The target is an SCP2 domain-containing protein from Thermotogota, and the binder is a small helical protein.

Target sequence: MTAEKIARIIKEHFDEISVGDFSGTFQIIVHGETSEAFSFIFSEGKMEFAKGKIDNPDCTIETDEATFQALLEGTKRPMAAFMTGKLKVTGNLDLALKFGQMLG

Starting binder, the first running best: SPEFARDWKKQAREILEKLREAARDPDLDKETIKILIDVLKDMIDILDDDDFIEEMKQRGFDDERRELLKEFKEALKEAVEILKAR

Modelled complex:
């Protein structure tokens, strides 16, 4: 799955939900044939998604391409992916849990 | 399977610790406590899911799964009492 296709899926998904006043920065590392980096930045009721690394993310989430796609499509719950070892989470875990609830 | 699959127990315990600490924060608003309660319920549902139970039995982690389930249930009770008090 290409980075542009991933970005389109993300935009469509988050256009459908309210982020409220949630704020935080998330680095996503997705492993496939190559590792890809993405970022979510939540601030002032907005979400910005981009390809690439960001400085000092509040949270880093590492996963594989199949798991990431399933989470975005809603066919796998974030907690199920985490409990089966498909997600590695480092940094601010409280923010990661709130972020996962928005995806779920 | 990716390397991070082998550390699920450590991750689950880290979540549990963080949720308990957050629920006890006197400055945490009621809406955030409700979110933490929902996460606790999700963890309990997953730990008690038949497919997950079978996988943990096959991997030799059923005793640890049972211990985590008990701990998440205790944390849920505590979080509910904290919400009621606020």
């Amino acid at each position: 799955m290409t980075a542009e296709k991933i970005a389109r899926i993300i935009k469509e998904h988050f256009d459908e939900i309210s982020v409220g006043d949630f704020s935080g920065t998330f680095q996503i590392i997705v492993h496939g044939e190559t590792s890809e980096a993405f970022s979510f930045i939540f601030s002032e009721g907005k979400m910005e998604f981009a390809k690439g690394k960001i400085d000092n993310p509040d949270c880093t989430i590492e996963t594989d391409e199949a798991t990431f796609q399933a989470l975005l499509e809603g066919t796998k719950r974030p907690m199920a992916a985490f409990m089966t070892g498909k997600l590695k989470v480092t940094g601010n875990l409280d923010l990661a849990l709130k972020f996962g609830q928005m995806l779920g | 399977s990716p390397e991070f699959a082998r550390d699920w127990k450590k991750q689950a315990r880290e979540i549990l610790e963080k949720l308990r600490e957050a629920a006890r924060d006197p400055d945490l608003d009621k809406e955030t406590i409700k979110i933490l309660i929902d996460v606790l319920k999700d963890m309990i549902d997953i730990l008690d899911d038949d497919d997950f139970i079978e996988e943990m039995k096959q991997r030799g982690f059923d005793d640890e799964r049972r211990e985590l389930l008990k701990e998440f249930k205790e944390a849920l009770k505590e979080a509910v009492e904290i919400l009621k008090a606020r």

Every structure and binding effect described here came out of a computation; nothing was measured at the bench.

### Variant 1: methionine 43 to leucine

Met43 sits on the binder's second helix. In the starting design its long, flexible side chain lay against two target methionines, Met79 and Met83. Leucine is also greasy, but shorter and branched.

For the binder in complex with the target, methionine 43 to leucine was predicted to be an affinity-reducing change, so methionine stayed. The model couldn't place Leu43 reliably, so its contacts can't explain the drop. A poorer fit between the two target methionines is a reasonable guess.

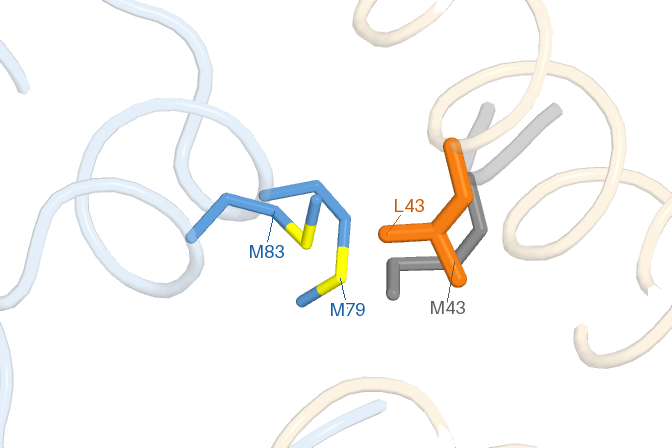
Methionine 43 to leucine, with the old side chain in gray, the new one in orange, and the target's Met79 and Met83 in blue. Only one of the repeated predictions is pictured each time, with dashes for its possible hydrogen bonds; the text goes by what most predictions agree on, which may be fewer bonds.

### Variant 2: isoleucine 46 to methionine

One helical turn further on, the binder's Ile46 packed against the target's Met79, Ala80 and Met83. This mutation swapped a compact, branched side chain for a longer, floppier one.

Predicted binding strength for the isoleucine 46 to methionine variant was lower than for the running best, and Ile46 was kept. The new side chain had no trustworthy placement. Both residues are hydrophobic, so the likely problem is shape: methionine may not fill this spot as neatly.

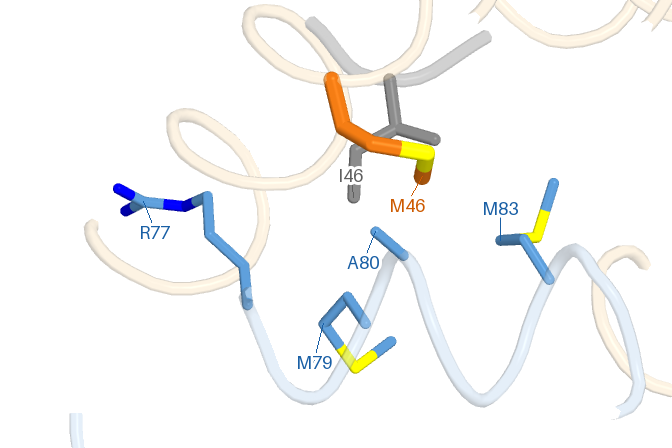
Isoleucine 46 to methionine, shown with the target's Arg77, Met79, Ala80 and Met83.

### Variant 3: phenylalanine 4 to arginine, phenylalanine 52 to asparagine

Two aromatic residues were replaced together. Phe4, in the binder's N-terminal loop, lay on the target's Lys88. Phe52, on the third helix, packed on Met83 and Thr84.

The double variant was predicted to bind the target worse, and neither mutation was carried forward. Neither new side chain could be placed with confidence. Both mutations removed a large aromatic surface, which probably cost packing, but the pair doesn't reveal which loss mattered more.

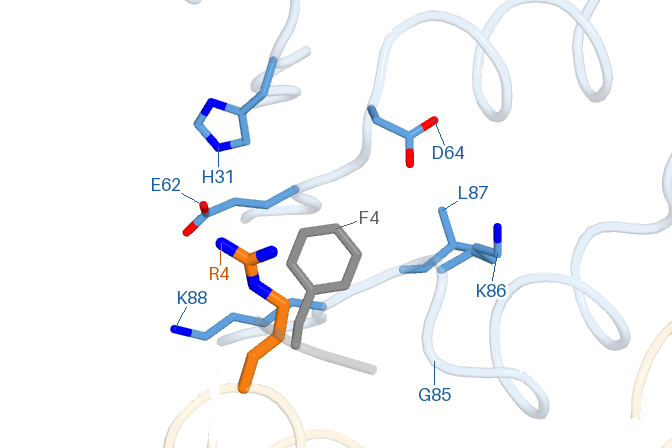
Phenylalanine 4 to arginine, shown with the target's His31, Glu62, Asp64, Gly85, Lys86, Leu87 and Lys88.

### Variant 4: alanine 12 to isoleucine, phenylalanine 52 to tyrosine

Ala12, on the first helix, made only slight contact with the target's Phe82. Phe52 still packed on Met83 and Thr84. One mutation added greasy bulk; the other kept the aromatic ring and added a hydroxyl.

For the binder in complex with the target, this pair was predicted to be a strongly affinity-enhancing change. Both mutations joined the running best. Ile12 now packed on Phe82 and Met83, while Tyr52 kept its packing and gained a hydrogen bond to the backbone of Met83. Phe4, Ala5 and Trp8 also picked up target contacts. Extra hydrophobic cover and the new hydrogen bond both fit the gain, but their shares can't be separated.

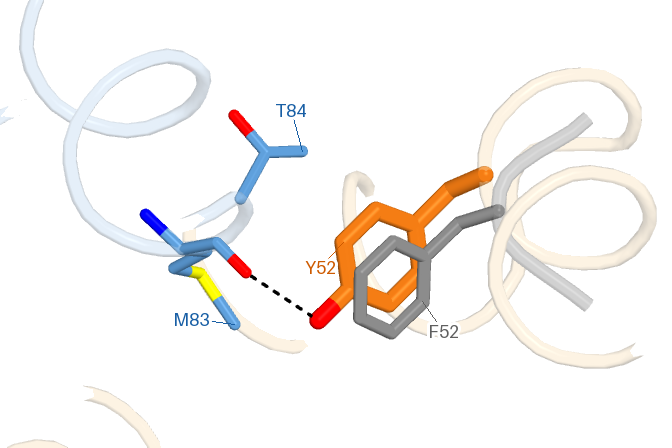
Phenylalanine 52 to tyrosine, shown with the target's Met83 and Thr84.

### Variant 5: methionine 43 to lysine, arginine 59 to lysine

Met43 came up again, still packed on the target's Met79 and Met83. Arg59, on the third helix, reached the backbone of the target's Thr84 with a side-chain hydrogen bond. Both became lysine.

Binding strength for the double variant was predicted to be far lower than for the running best, which stayed unchanged. Neither lysine had a dependable placement. A charged group among methionines is a likely cost, and losing arginine's hydrogen bond may be another, but the two weren't tested apart.

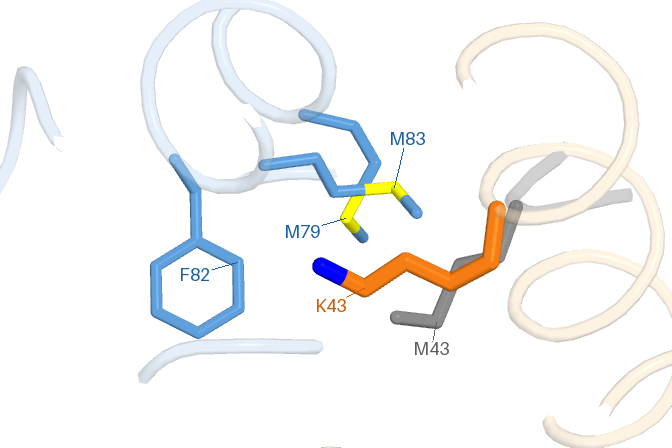
Methionine 43 to lysine, with the variant laid onto the earlier design's pose and the target's Met79, Phe82 and Met83 shown.

### Variant 6: alanine 79 to isoleucine

Ala79 is on the binder's last helix and had no steady contact with the target. The mutation put a much larger greasy side chain there.

The alanine 79 to isoleucine variant was predicted to bind the target worse, so alanine stayed. Ile79 made no steady contact either. Elsewhere, Glu55 gained a salt bridge with the target's Lys76 and Met56 packed on Thr84, while Arg59 came close to the like-charged Lys86. That last change is unfavorable, but the contacts don't clearly explain the result.

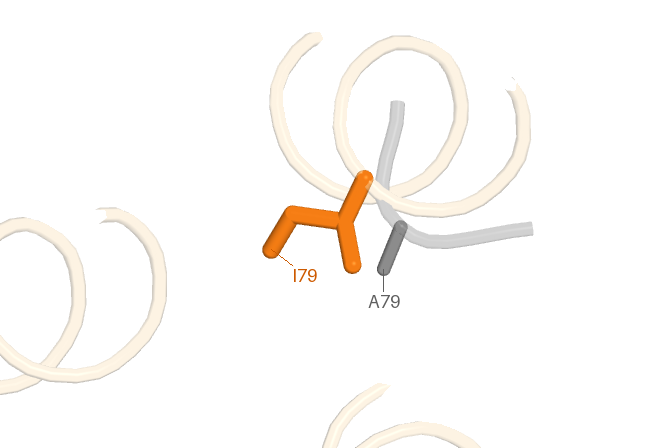
Alanine 79 to isoleucine, with the old binder laid onto the new pose and no target residue close enough to be drawn.

### Variant 7: phenylalanine 4 to tyrosine

In the running best, Phe4 packed on the target's His31 and Thr63. Tyrosine keeps the ring and adds a hydroxyl at its tip.

For the binder in complex with the target, phenylalanine 4 to tyrosine was predicted to be an affinity-neutral change, and phenylalanine was retained. Tyr4 held on to His31 and Thr63 and also packed on Lys88. The preserved ring probably explains why so little changed.

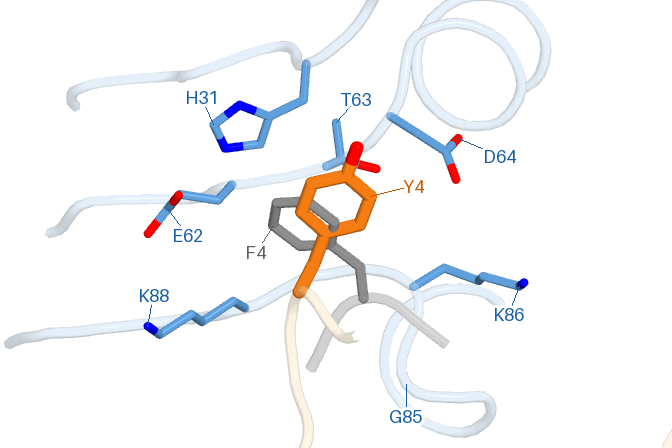
Phenylalanine 4 to tyrosine, shown with the target's His31, Glu62, Thr63, Asp64, Gly85, Lys86 and Lys88.

### Variant 8: glutamate 14 to alanine, lysine 18 to arginine

These neighbors sit one turn apart on the first helix. Glu14 packed on the target's Leu93, and Lys18 made slight contact with Leu93 and Asp94. One mutation removed a negative charge; the other kept a positive one in a larger side chain.

Binding strength for the double variant was predicted to be higher than for the running best, and both mutations were carried forward. Arg18 packed on Asp94 and formed a salt bridge with it, while Ala14 made only light contact with Leu93. Gln11 gained a hydrogen bond to the backbone of Leu87, though Ile12 lost its packing on Phe82. The new charge pair is a likely contributor, but the role of alanine 14 remains open.

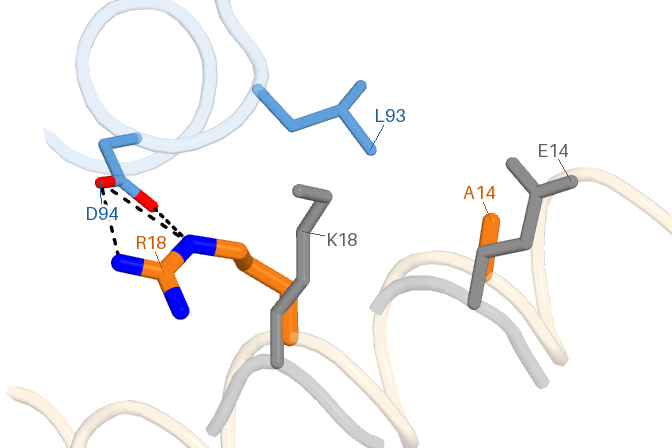
Lysine 18 to arginine and glutamate 14 to alanine, shown with the target's Leu93 and Asp94.

### Variant 9: glutamine 11 to tryptophan, isoleucine 35 to histidine

Gln11, on the first helix, packed on the target's Phe82 and hydrogen-bonded to the backbone of Leu87 and Val89. Ile35, on the second helix, only grazed Gln101.

The double variant was predicted to bind the target worse, and neither mutation was kept. Trp11 retained just a slight contact with Val89. His35 did pack on Lys98, but the binder's Leu19 lost its contact with Leu97. Tryptophan can't replace glutamine's backbone hydrogen bonds as they were, a probable part of the loss, with histidine's share unknown.

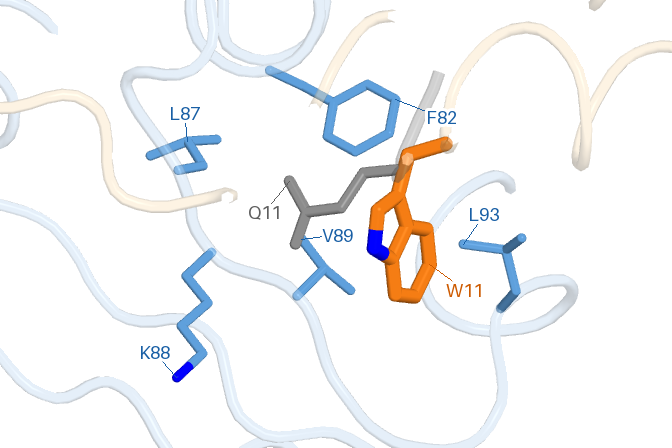
Glutamine 11 to tryptophan, shown with the target's Phe82, Leu87, Lys88, Val89 and Leu93.

### Variant 10: alanine 5 to tryptophan, isoleucine 46 to tyrosine

Ala5, in the N-terminal loop, lightly touched the target's Gly85. Ile46 still packed on Met79, Ala80 and Met83. Both positions received large aromatic side chains.

For the binder in complex with the target, the pair was predicted to be a strongly affinity-reducing change, and the running best stood. Neither aromatic residue was placed with confidence. Crowding is the likely trouble, at one position or both.

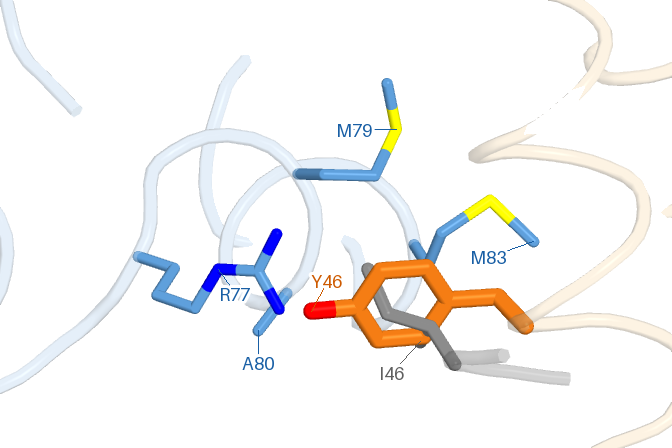
Isoleucine 46 to tyrosine, shown with the target's Arg77, Met79, Ala80 and Met83.

### Variant 11: arginine 24 to leucine, isoleucine 35 to valine

Arg24, on the first helix, had no steady target contact. Ile35 again made only light contact with Gln101. Valine is a slightly smaller branched side chain.

Binding strength for this double variant was predicted to be higher than for the running best, so both mutations were adopted. Val35 packed on the target's Lys98, while Leu24 still had no steady contact and Leu19 lost its packing on Leu97. The valine contact may have helped, but the interface doesn't show what leucine 24 contributed.

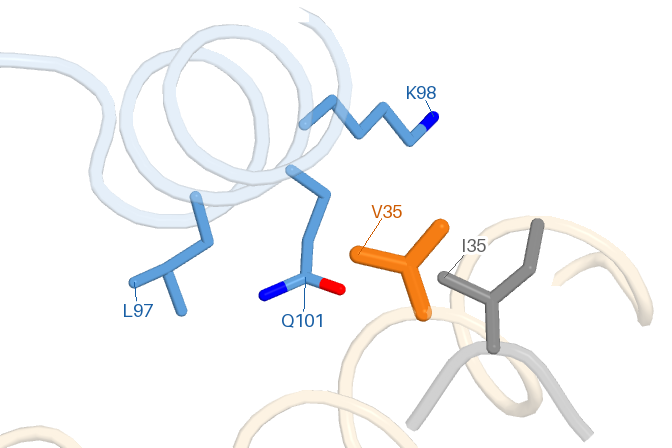
Isoleucine 35 to valine, shown with the target's Leu97, Lys98 and Gln101.

### Variant 12: phenylalanine 4 to glutamate, valine 35 to serine

Phe4 now packed on the target's His31, Thr63 and Lys88, and Val35 on Lys98. Both hydrophobic side chains were exchanged for polar ones, one of them charged.

The double variant was predicted to bind the target much worse, and it was dropped. Neither Glu4 nor Ser35 kept a steady contact, and Arg18 lost its packing on Asp94. Losing hydrophobic surface at both ends is the simplest reading, though the shares are unknown.

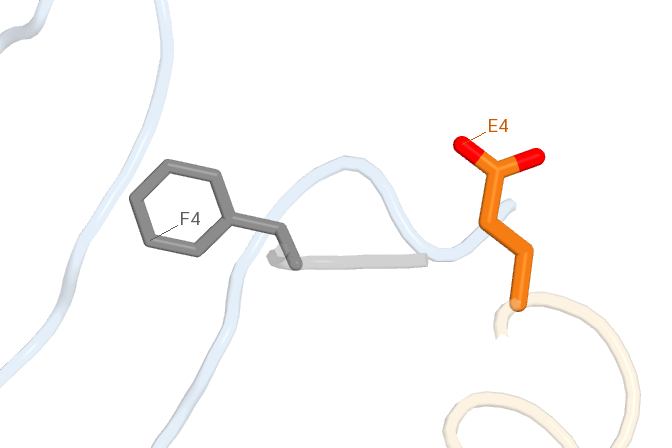
Phenylalanine 4 to glutamate, with the old binder laid onto the new pose and no target residue close enough to be drawn.

### Variant 13: glutamine 11 to aspartate

Gln11 packed on Phe82 and hydrogen-bonded to the backbone of Leu87 and Val89. Aspartate is shorter and negatively charged, and the target's Lys88 is nearby.

For the binder in complex with the target, glutamine 11 to aspartate was predicted to be an affinity-enhancing change, and it entered the running best. Asp11 gave up the backbone hydrogen bonds but packed on Phe82 and Lys88 and formed a salt bridge with Lys88. Trp8 also gained packing on Thr84. Opposite charges meeting is the likely reason.

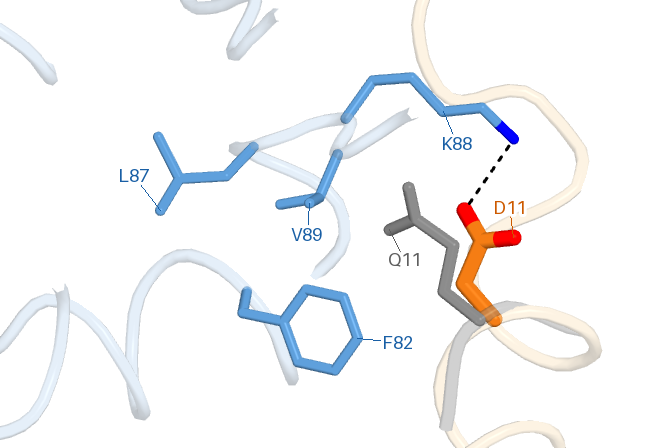
Glutamine 11 to aspartate, shown with the target's Phe82, Leu87, Lys88 and Val89.

### Variant 14: proline 2 to glutamine, phenylalanine 4 to threonine

Pro2, near the start of the binder, lightly touched the target's Gly85. Phe4 now packed on His31, Glu62, Thr63, Asp64 and Lys86.

Binding strength for the double variant was predicted to be lower than for the running best, and both original residues stayed. Neither new side chain made steady contact. Asp11 stopped packing on Lys88, although Asp42 began packing on Met79. Threonine is probably too small to replace the ring's broad contact.

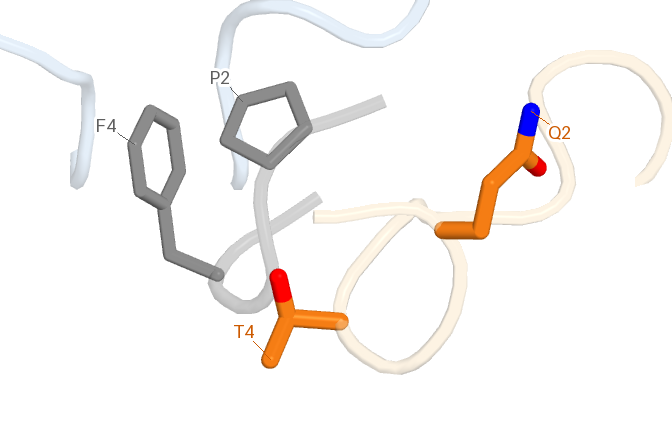
Phenylalanine 4 to threonine and proline 2 to glutamine, with the old binder laid onto the new pose and no target residue close enough to be drawn.

### Variant 15: phenylalanine 4 to tyrosine, tyrosine 52 to histidine

Phe4 had the same five neighbors. Tyr52 packed on Met83 and Thr84 and hydrogen-bonded to the backbone of Met83.

The double variant was predicted to bind the target much worse, so neither mutation was kept. Tyr4 still packed on His31, Thr63 and Asp64, but His52 contacted only Ala80. Phenylalanine 4 to tyrosine had been neutral alone in an earlier background, so the loss of Tyr52's contacts is the stronger suspect, not a proven one.

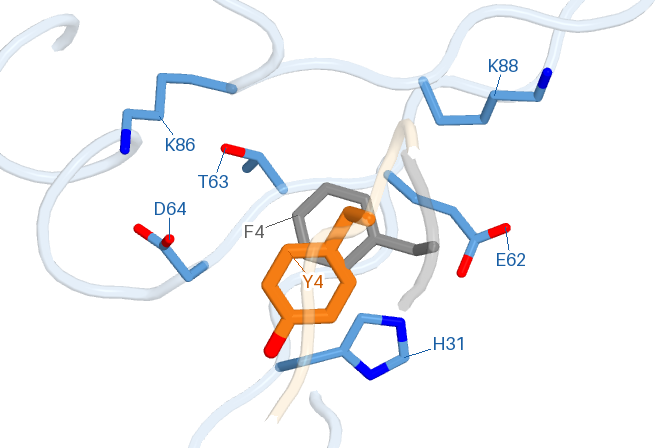
Phenylalanine 4 to tyrosine, shown with the target's His31, Glu62, Thr63, Asp64, Lys86 and Lys88.

### Variant 16: phenylalanine 4 to tyrosine, isoleucine 12 to arginine

The same tyrosine mutation came with a new partner. Ile12 packed on the target's Met83, and arginine would bring a positive charge to that greasy contact.

For the binder in complex with the target, the pair was predicted to be a strongly affinity-reducing change, and the running best was unchanged. Arg12 still packed on Met83, but Tyr4 was left with only Lys88. Asp11 lost its salt bridge with Lys88, and Val35 lost its packing on Lys98. Arginine's charge is a plausible cause of the wider disruption, though the pair doesn't isolate it.

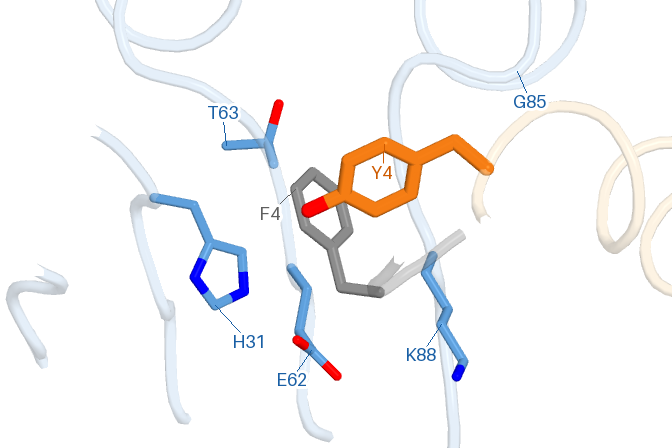
Phenylalanine 4 to tyrosine, with the old binder laid onto the new pose and the target's His31, Glu62, Thr63, Gly85 and Lys88 shown.

### Variant 17: aspartate 42 to glutamine, arginine 59 to isoleucine

Asp42, on the second helix, hydrogen-bonded to the target's Gln101. Arg59 hydrogen-bonded to the backbone of Thr84. The mutations removed a charge from each position.

Binding strength for the double variant was predicted to be far lower than for the running best, and both were rejected. Gln42 only brushed Met79 and Gln101, and Ile59 had no steady contact. Val39 also lost its packing on Gln101, although Glu55 gained a salt bridge with Lys76. Losing two polar contacts probably hurt, in unknown proportions.

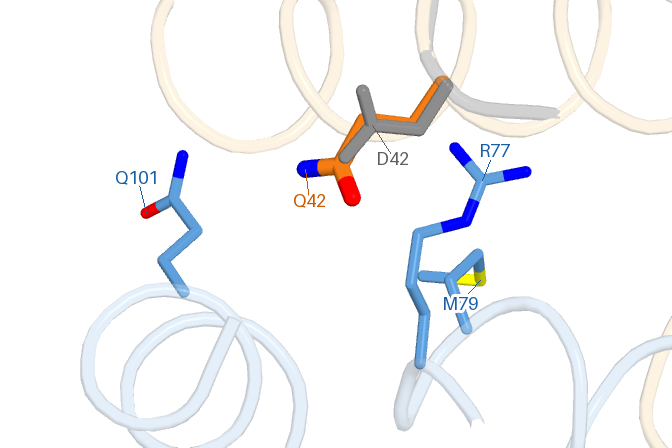
Aspartate 42 to glutamine, shown with the target's Arg77, Met79 and Gln101.

### The final design and what the target wants

The overall best was the variant 13 design, predicted to bind far better than the start. It carries isoleucine 12, tyrosine 52, alanine 14, arginine 18, leucine 24, valine 35 and aspartate 11.

Final binder sequence: SPEFARDWKKDIRAILERLREAALDPDLDKETIKVLIDVLKDMIDILDDDDYIEEMKQRGFDDERRELLKEFKEALKEAVEILKAR

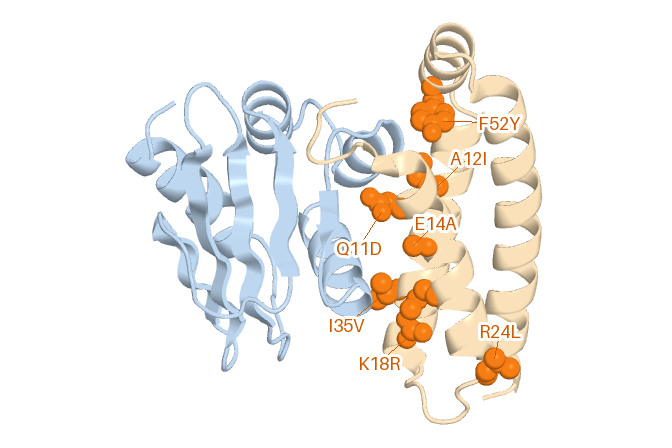
The whole final complex, with the target in pale blue, the binder in pale orange, and the side chains that differ from the start as orange spheres.

The predictions favor a greasy center against the target's Met79, Ala80 and Met83. Met43 and Ile46 serve it well: even similar hydrophobic replacements were predicted to be worse there. Isoleucine at 12 fits the same picture, though it was only tested in pairs.

Around that center, the predictions favor matched polar contacts. Aspartate at 11 suits the target's Lys88, the clearest single gain. Arginine at 18 can pair with Asp94, with its share of the credit unsettled. Asp42 and Arg59 look worth keeping, but they were last changed together.

At position 4, use an aromatic: phenylalanine and tyrosine came out level when compared alone, while arginine, glutamate and threonine appeared only in losing pairs. At 52, tyrosine offers both packing and a hydrogen bond; asparagine and histidine also fell in losing pairs. At 35, valine looks favorable, with the same caution about pairing.

Avoid placing charge among the methionines, forcing bulk into spots that are already filled, or trimming the aromatic at position 4. And don't assume that residues away from the interface are free to change: isoleucine at 79 touched nothing on the target, yet was still predicted to weaken binding.